# Designing a minibinder against a polymerase beta nucleotidyltransferase domain

The target is a polymerase beta nucleotidyltransferase domain-containing protein from the Rhizobium/Agrobacterium group.

Target sequence: MNITDKQLADIRAWAAQNPLITSVQLFGSRVRGTARADSDLDVAIGAGFGEDALQTWIIHKGTWEAELRALTGLVVNVDLYHPTLAAHVRGYVEECGFEVYRQSVTGEKGA

Starting binder sequence: QLAGYSPEEIRNLFDDMEEFFEDEIRELERRGLLSEEIRREIQRQMESAYRVLRRRVEAALAA

The two are predicted to dock like this:
């Protein structure tokens, strides 16, 4: 992958600080290893477990792109990862995705 | 946050949502995967998504 271990760690830490973010997966040329130095970073974000995840992503995607650009030094495109919407994003991630972060589900870990 | 959004910024959120669904339709067409049944389902999802976004905007303005 054309993504450094530091970039991965920084993205993971960033995601873990925001309860609205339930998953972060990378895809595209940087995961395939075919990226140019100036290639964008393609990021699929799960934006909550509720029925309003699309609205959450619509509202926050610009801020998330700016924050991830500050962390990675790359131009970042944030797409929505969603169980029933955005079938093409799910397809890209299924073909060649890399999971960076997944929010832990409370109640399955015992007290 | 929505409470500080101008009317133009709010309109942009709805335009972004429309673009999201248009992009999904275009991609399905490109791949030959768009059927009339899938188009109707996407239409229902879009109408529901507009209602949810309207509710969040209204809640933010009432706060």
């Amino acid at each position: 992958m054309n993504i450094t271990d530091k970039q991965l760690a920084d993205i993971r830490a960033w995601a873990a600080q925001n309860p609205l973010i339930t998953s972060v997966q990378l895809f595209g040329s940087r995961v395939r290893g075919t990226a140019r130095a100036d290639s964008d970073l393609d990021v699929a974000i799960g934006a909550g477990f509720g029925e309003d995840a699309l609205q959450t992503w619509i509202i926050h995607k610009g801020t998330w792109e700016a924050e991830l650009r500050a962390l990675t030094g790359l131009v970042v495109n944030v797409d929505l990862y969603h169980p029933t919407l955005a079938a093409h994003v799910r397809g890209y991630v299924e073909e060649c995705g890399f999971e960076v972060y997944r929010q832990s589900v409370t109640g399955e870990k015992g007290a | 946050q929505l409470a500080g959004y101008s009317p133009e910024e709010i309109r942009n959120l709805f335009d972004d949502m429309e673009e999201f669904f248009e992009d999904e339709i275009r991609e399905l067409e490109r791949r030959g995967l768009l059927s009339e049944e899938i188009r109707r389902e996407i239409q229902r999802q879009m109408e529901s998504a507009y209602r949810v976004l309207r509710r969040r905007v209204e809640a933010a303005l009432a706060a």

Every structure described here is computed, and every gain, loss or lack of change is an estimate from calculation rather than a measurement.

## The second helix and the N-terminus

What happens when binder Leu53 becomes tyrosine?

Leu53→Tyr is predicted to weaken binding. In the starting design, this leucine on the binder's second helix rests against target Gln55. With tyrosine, the calculation cannot place the binder reliably, so there are no new contacts to inspect. The rigid ring may fit poorly in a space suited to leucine. The starting design remains the template, the best design so far, on which the next step is built.

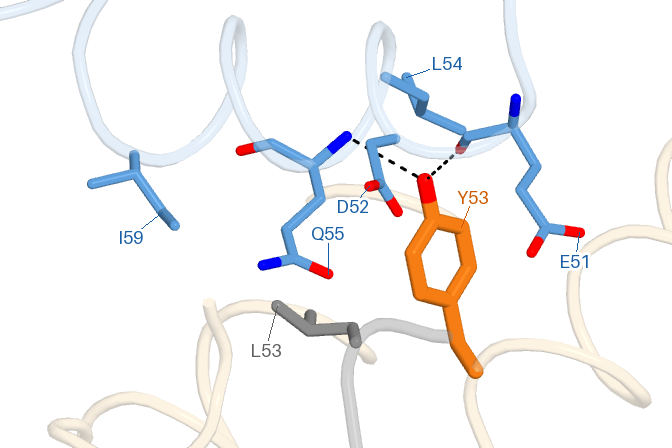
Leu53→Tyr near target Glu51, Asp52, Leu54, Gln55 and Ile59, with the old side chain in gray, the new one in orange and target residues in blue. Each close-up shows one of several predicted models, with close polar atoms joined by dashes; a bond that most other predictions lack is treated as absent in the text.

What does serine do as the binder's first residue?

The calculation favors Gln1→Ser. Neither glutamine nor serine holds a lasting contact with the target from this spot at the tip of the N-terminal loop, so the contacts do not explain the gain. Ser1 joins the template.

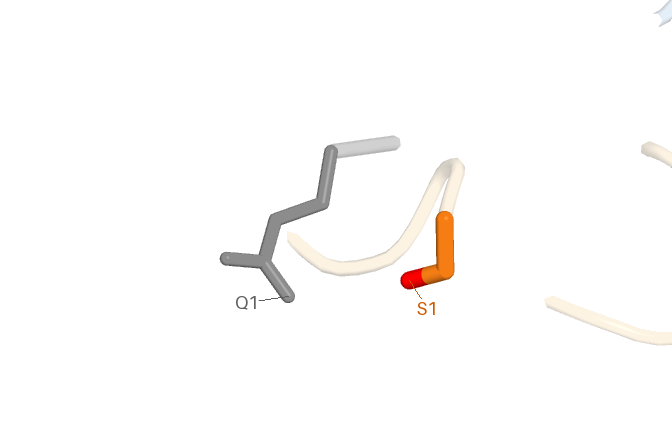
Gln1→Ser, with no target residue near enough to be drawn.

## Along the first helix

Can isoleucine stand in for binder Leu13?

The predicted effect of Leu13→Ile is strongly negative. Leu13, on the first helix, lies against the hydrophobic pair Ile58 and Ile59 of the target, and the variant has no dependable docked position. Isoleucine is just as greasy but branches closer to the backbone, a shape that this particular template may accommodate poorly. The mutation is set aside.

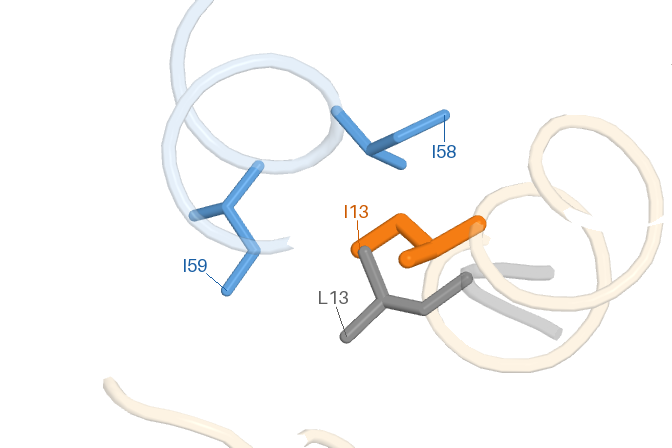
Leu13→Ile beside target Ile58 and Ile59.

How does valine compare with phenylalanine at binder position 20?

Phe20→Val is heavily disfavored by the calculation. The phenylalanine ring sits among target Leu54, Trp57, Leu80, Leu85 and Ala86, a largely nonpolar pocket. With valine, the binder's placement becomes uncertain. So short a side chain probably cannot fill the space that the ring occupies, and Phe20 stays.

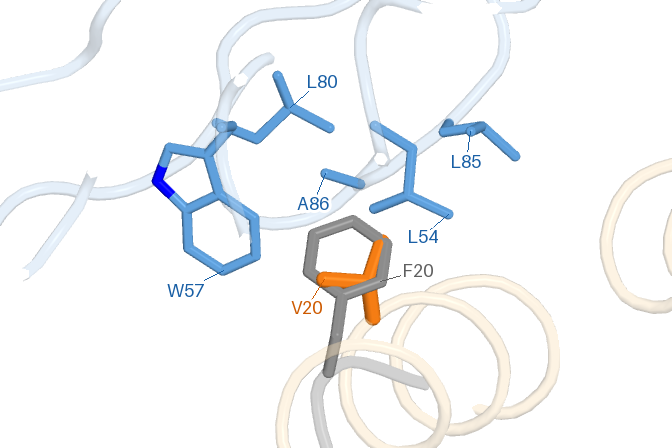
Phe20→Val with target Leu54, Trp57, Leu80, Leu85 and Ala86.

## Around target Tyr92 and Gln55

What follows from placing glutamine at binder position 27 and histidine at 53?

Glu27→Gln/Leu53→His is predicted to weaken binding greatly. In the template, Glu27 on the first helix touches target His88 and Tyr92 and hydrogen-bonds to the tyrosine, while Leu53 meets target Gln55. No trustworthy complex emerges for the variant. Glutamine removes a charge that may reinforce the hydrogen bond, and histidine puts a polar ring in place of an aliphatic chain. Either could be responsible, and neither is kept.

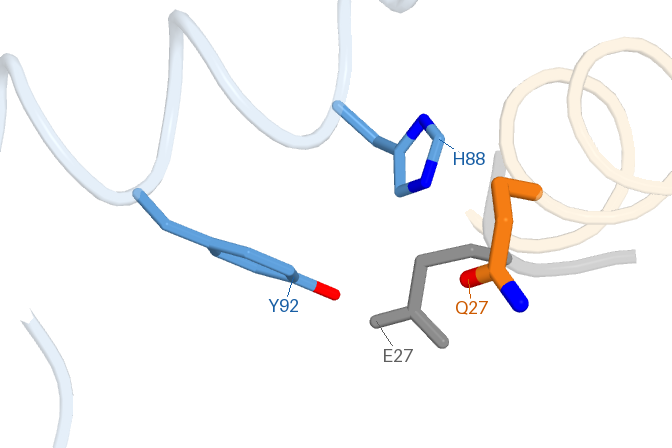
Glu27→Gln, one mutation of the pair, beside target His88 and Tyr92.

What if binder Arg56 is shortened to asparagine?

Arg56→Asn is predicted to strengthen binding. The arginine, on the second helix, forms a salt bridge with target Asp52 and a hydrogen bond to target Thr56. Asparagine instead hydrogen-bonds to target Asp52 and Gln55, and also nestles against the latter. Its compact amide can both donate and accept hydrogen bonds, which may suit these neighbors better than a long, flexible charged chain.

Other contacts adjust too. Binder Asp16 gains contact with target Ile58, and binder Arg31 with target Tyr92, while binder Ala49 loses a backbone hydrogen bond to target Gln55. Asn56 is carried forward alongside Ser1.

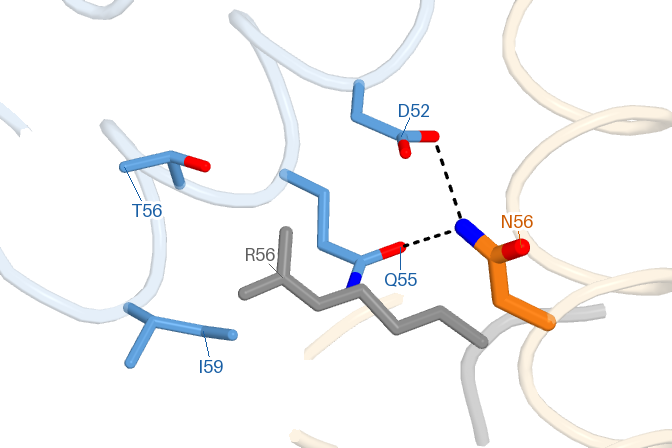
Arg56→Asn with target Asp52, Gln55, Thr56 and Ile59.

How does the binder respond to aspartate at position 27 together with threonine at 55?

The calculation strongly disfavors Glu27→Asp/Arg55→Thr, and leaves the docking unresolved. Aspartate keeps the charge of Glu27 but may be too short to reach target Tyr92. Threonine cannot reproduce the salt bridge between binder Arg55, on the second helix, and target Glu51. The step does not separate these possible costs, and the template is unchanged.

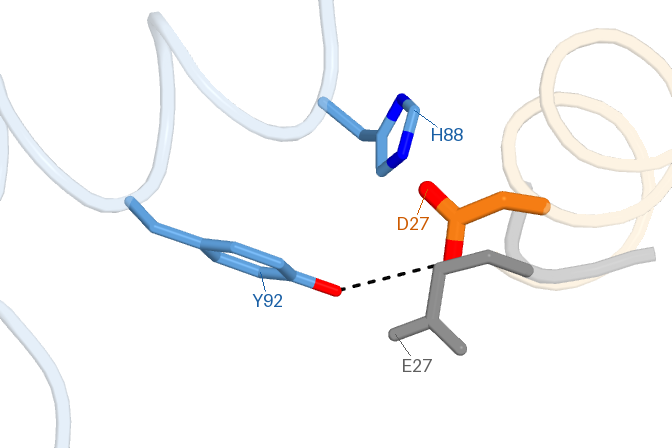
The Glu27→Asp mutation of this step, near target His88 and Tyr92.

## The face of the second helix

What do tyrosines at binder positions 45 and 55 bring?

For Gln45→Tyr/Arg55→Tyr, the predicted effect is large and negative. Gln45 hydrogen-bonds to the backbone of target Thr84 and leans on target Leu85. Tyr45 keeps the leucine contact but hydrogen-bonds to target Glu51 instead. Tyr55 finds no consistent partner, so the salt bridge from Arg55 to that glutamate is gone.

The binder also shifts, and its Phe20 and Phe21 lose touch with target Leu54 and Leu85, respectively. A new salt bridge from binder Asp16 to target Lys61 apparently does not compensate. Neither tyrosine can be blamed alone, and both are dropped.

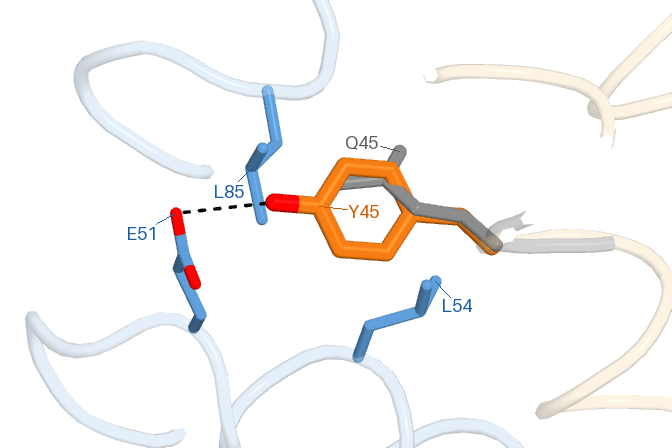
Gln45→Tyr with target Glu51, Leu54 and Leu85, the earlier binder superposed on the variant's pose.

And what about glutamate at binder position 53?

Leu53→Glu is predicted to weaken binding sharply, with no reliable bound arrangement. It replaces the nonpolar surface against target Gln55 with a negative charge, on a helix that faces the target's acidic Glu51 and Asp52. Repulsion may contribute, but uncharged tyrosine was also disfavored here, so the broader inference is that leucine's aliphatic shape matters. Leu53 is retained.

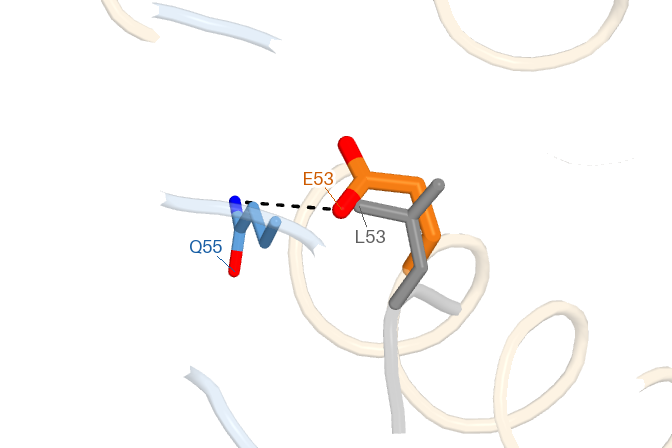
Leu53→Glu next to target Gln55.

## The middle of the first helix

How does tryptophan fare in place of binder Phe21?

Phe21→Trp is strongly disfavored by the calculation. Phe21 contacts target Leu54 and Leu85, extending the hydrophobic patch around binder Phe20. The tryptophan variant cannot be positioned with confidence. Its larger ring system, which includes a polar NH, may match these leucines less well than a plain phenyl ring. The template keeps phenylalanine.

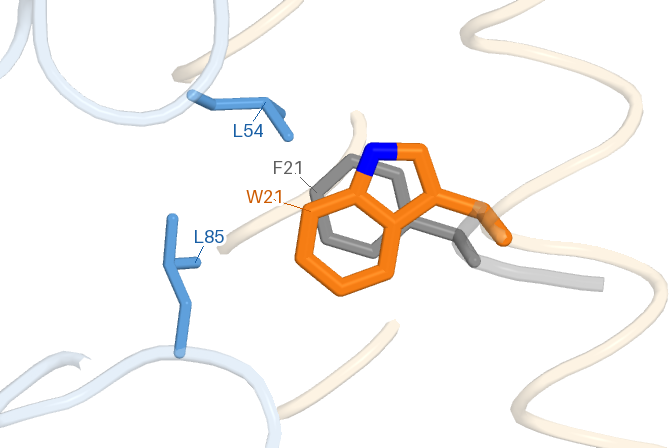
Phe21→Trp by target Leu54 and Leu85, with the variant overlaid on the template's pose.

What is the effect of isoleucine at binder position 24?

Glu24→Ile has a strongly negative predicted effect. The glutamate hydrogen-bonds to the backbone of target Ala87 and lies alongside target His88. An isoleucine side chain cannot accept that bond, which may be why the variant has no well-defined place on the target. Glu24 stays.

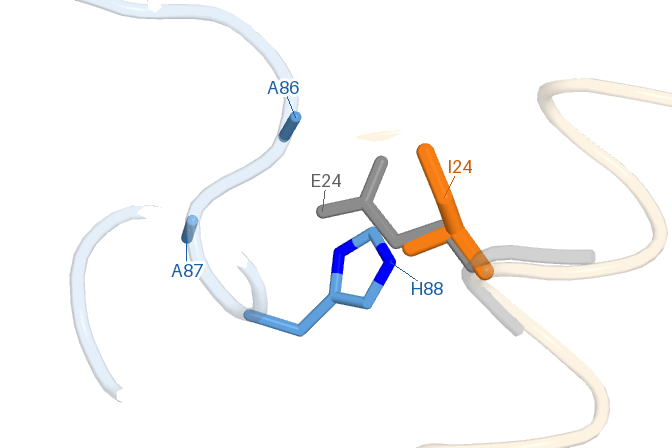
Glu24→Ile near target Ala86, Ala87 and His88, with the variant overlaid on the template's pose.

What comes of pairing methionine at binder position 20 with aspartate at 56?

Phe20→Met/Asn56→Asp is predicted to weaken binding considerably. Methionine reaches the same target residues as the ring does in the template: Leu54, Trp57, Leu80 and Ala86. Asp56, however, only grazes target Gln55 and loses the hydrogen bonds that asparagine makes to it and to target Asp52. The binder moves, and its Glu27 no longer bonds to target Tyr92.

Aspartate lacks the amide's hydrogen-bond donor and may repel the target's aspartate. Yet methionine could also fill the pocket less snugly, so the cause remains open. Neither mutation is adopted.

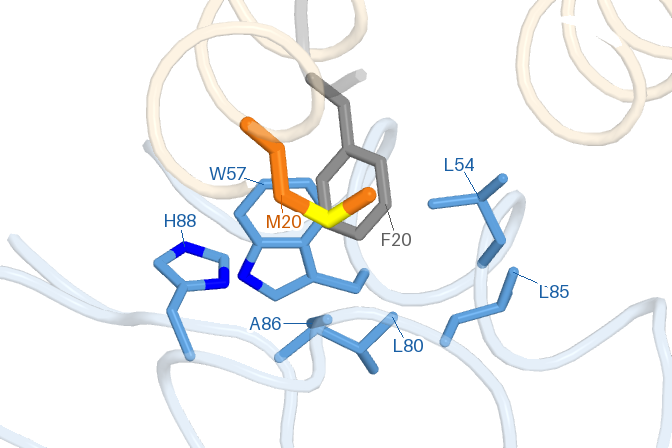
Phe20→Met, one mutation of the pair, among target Leu54, Trp57, Leu80, Leu85, Ala86 and His88.

## Facing the target helix from Leu54 to Ile59

What happens if binder Ala49 grows into isoleucine?

The calculation disfavors Ala49→Ile. Alanine, on the second helix, only brushes target Leu54, whereas isoleucine presses against target Leu54, Gln55 and Ile58. The binder shifts, though: its Asp16 and Met17 lose target Ile58, and its Phe21 loses target Leu85. The added bulk seems to gain local contact at the expense of the first helix's fit, and Ala49 is kept.

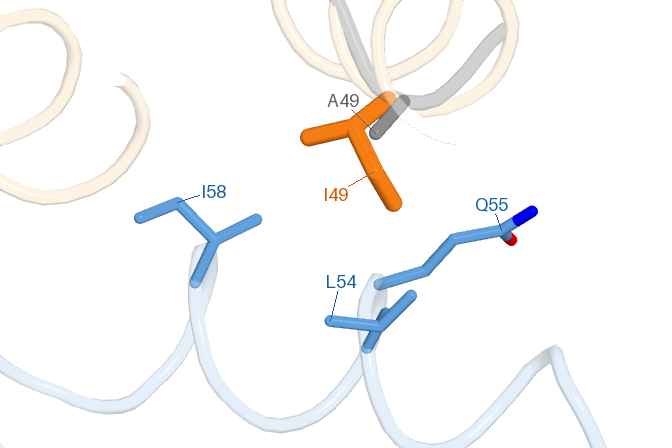
Ala49→Ile with target Leu54, Gln55 and Ile58, the earlier binder superposed on the variant's pose.

How do phenylalanine at binder position 5 and isoleucine at 13 behave together?

The predicted effect of Tyr5→Phe/Leu13→Ile is positive. In the template, Tyr5 in the N-terminal loop only skims target Ile59, and Leu13 by now has just a light touch on target Ile58 and Ile59. Phe5 settles against Ile59, and Ile13 against both isoleucines. Farther along, binder Leu28 gains contact with target His88.

Closer nonpolar packing is a plausible reason for the gain. However, Leu13→Ile alone was strongly disfavored in an earlier template that still had Tyr5 and Arg56, so its effect appears to depend on context. The credit goes to the pair, and both enter the template.

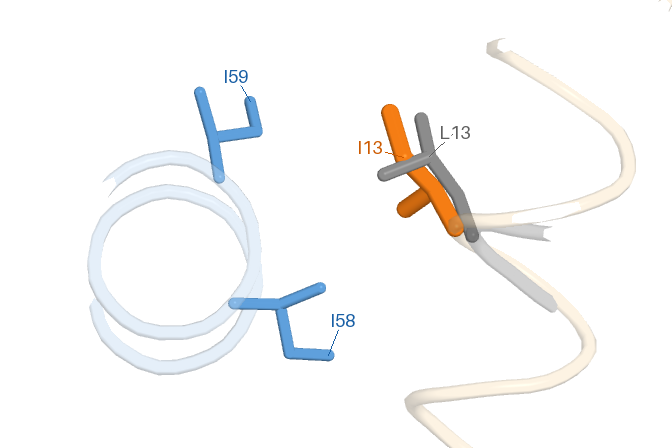
Leu13→Ile, made here together with Tyr5→Phe, beside target Ile58 and Ile59.

What does valine do at binder position 49?

Ala49→Val is predicted to weaken binding by a wide margin. Valine turns alanine's faint contact with target Leu54 into firmer contact with Leu54 and Gln55. Again the binder is displaced, with its Ile13 losing target Ile59 and its Asp16 losing target Ile58. Valine is smaller than isoleucine, so the penalty does not simply follow size, although the templates differ. Both branch next to the backbone, which may be awkward here. Alanine stays.

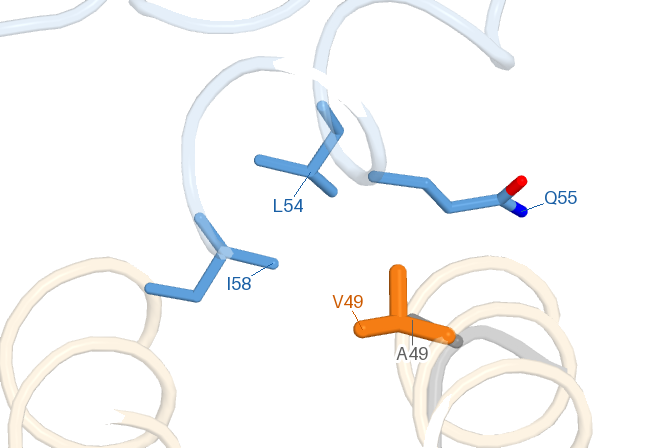
Ala49→Val with target Leu54, Gln55 and Ile58, the earlier binder superposed on the variant's pose.

## Beside the target loop from Leu85 to Ala86

Can histidine take the place of binder Phe21?

The calculation weighs heavily against Phe21→His and finds no convincing position for the binder. Histidine is aromatic, but smaller and more polar than the ring that meets target Leu54 and Leu85. Together with the tryptophan result, this suggests that the site wants both the size and the nonpolar character of phenylalanine, which is retained.

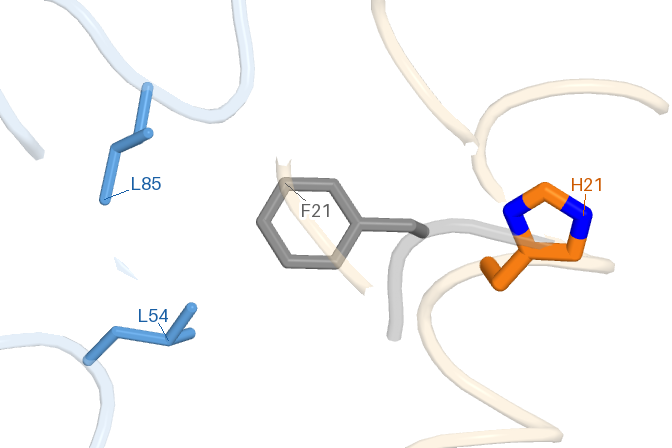
Phe21→His next to target Leu54 and Leu85.

How does valine perform at binder position 24?

For Glu24→Val, the predicted effect is markedly negative, and the bound arrangement is uncertain. In this template, glutamate touches target Ala86 and His88 and still hydrogen-bonds to the backbone of target Ala87. Like isoleucine, valine offers that backbone no polar partner, which probably accounts for both results. The mutation is not kept.

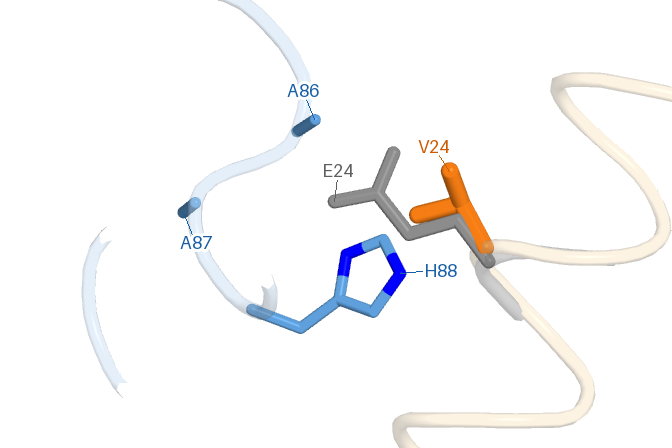
Glu24→Val near target Ala86, Ala87 and His88, with the variant overlaid on the template's pose.

## The complete interface

The best design overall carries Gln1→Ser/Tyr5→Phe/Leu13→Ile/Arg56→Asn. The calculation favors it strongly over the starting design and models its interface with confidence.

Final binder sequence: SLAGFSPEEIRNIFDDMEEFFEDEIRELERRGLLSEEIRREIQRQMESAYRVLRRNVEAALAA

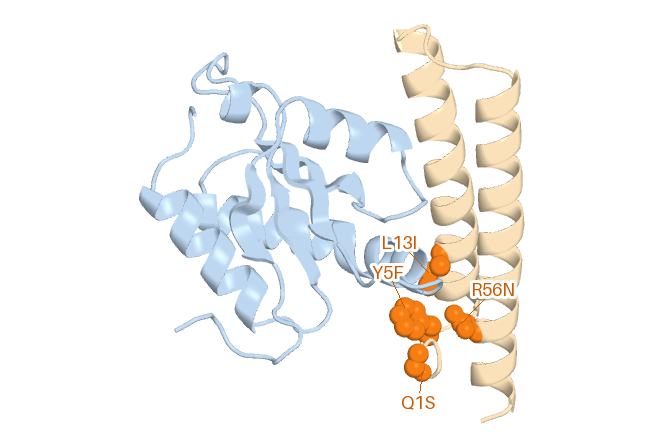
The whole final complex, with the target in pale blue, the binder in pale orange and side chains that differ from the start as orange spheres.

What does this target want from a binder?

The predictions favor a hydrophobic center on the first helix. Binder Phe20 fills the pocket formed by target Leu54, Trp57, Leu80 and Ala86, while Phe21 covers target Leu54 and Leu85. Binder Met17 extends this surface to target Ile58, and Phe5 and Ile13, favored as a pair, continue it to target Ile59.

Around that center, they favor polar groups with the right reach. Binder Glu24 bonds to the backbone of target Ala87, and binder Gln45 to that of target Thr84. Binder Glu27 bonds to target Tyr92, and binder Arg31 forms a salt bridge with target Glu95, although these roles of Glu27, Arg31 and Gln45 are not tested in isolation. On the second helix, the preferred residues are a small alanine at 49, leucine at 53 against target Gln55, and a neutral amide at 56 that bonds to target Asp52 and Gln55.

The predictions argue against valine at binder position 20, tryptophan or histidine at 21, branched nonpolar side chains at 24 or 49, and tyrosine or glutamate at 53. They also caution against adding local contact where it moves the first helix off its hydrophobic footing.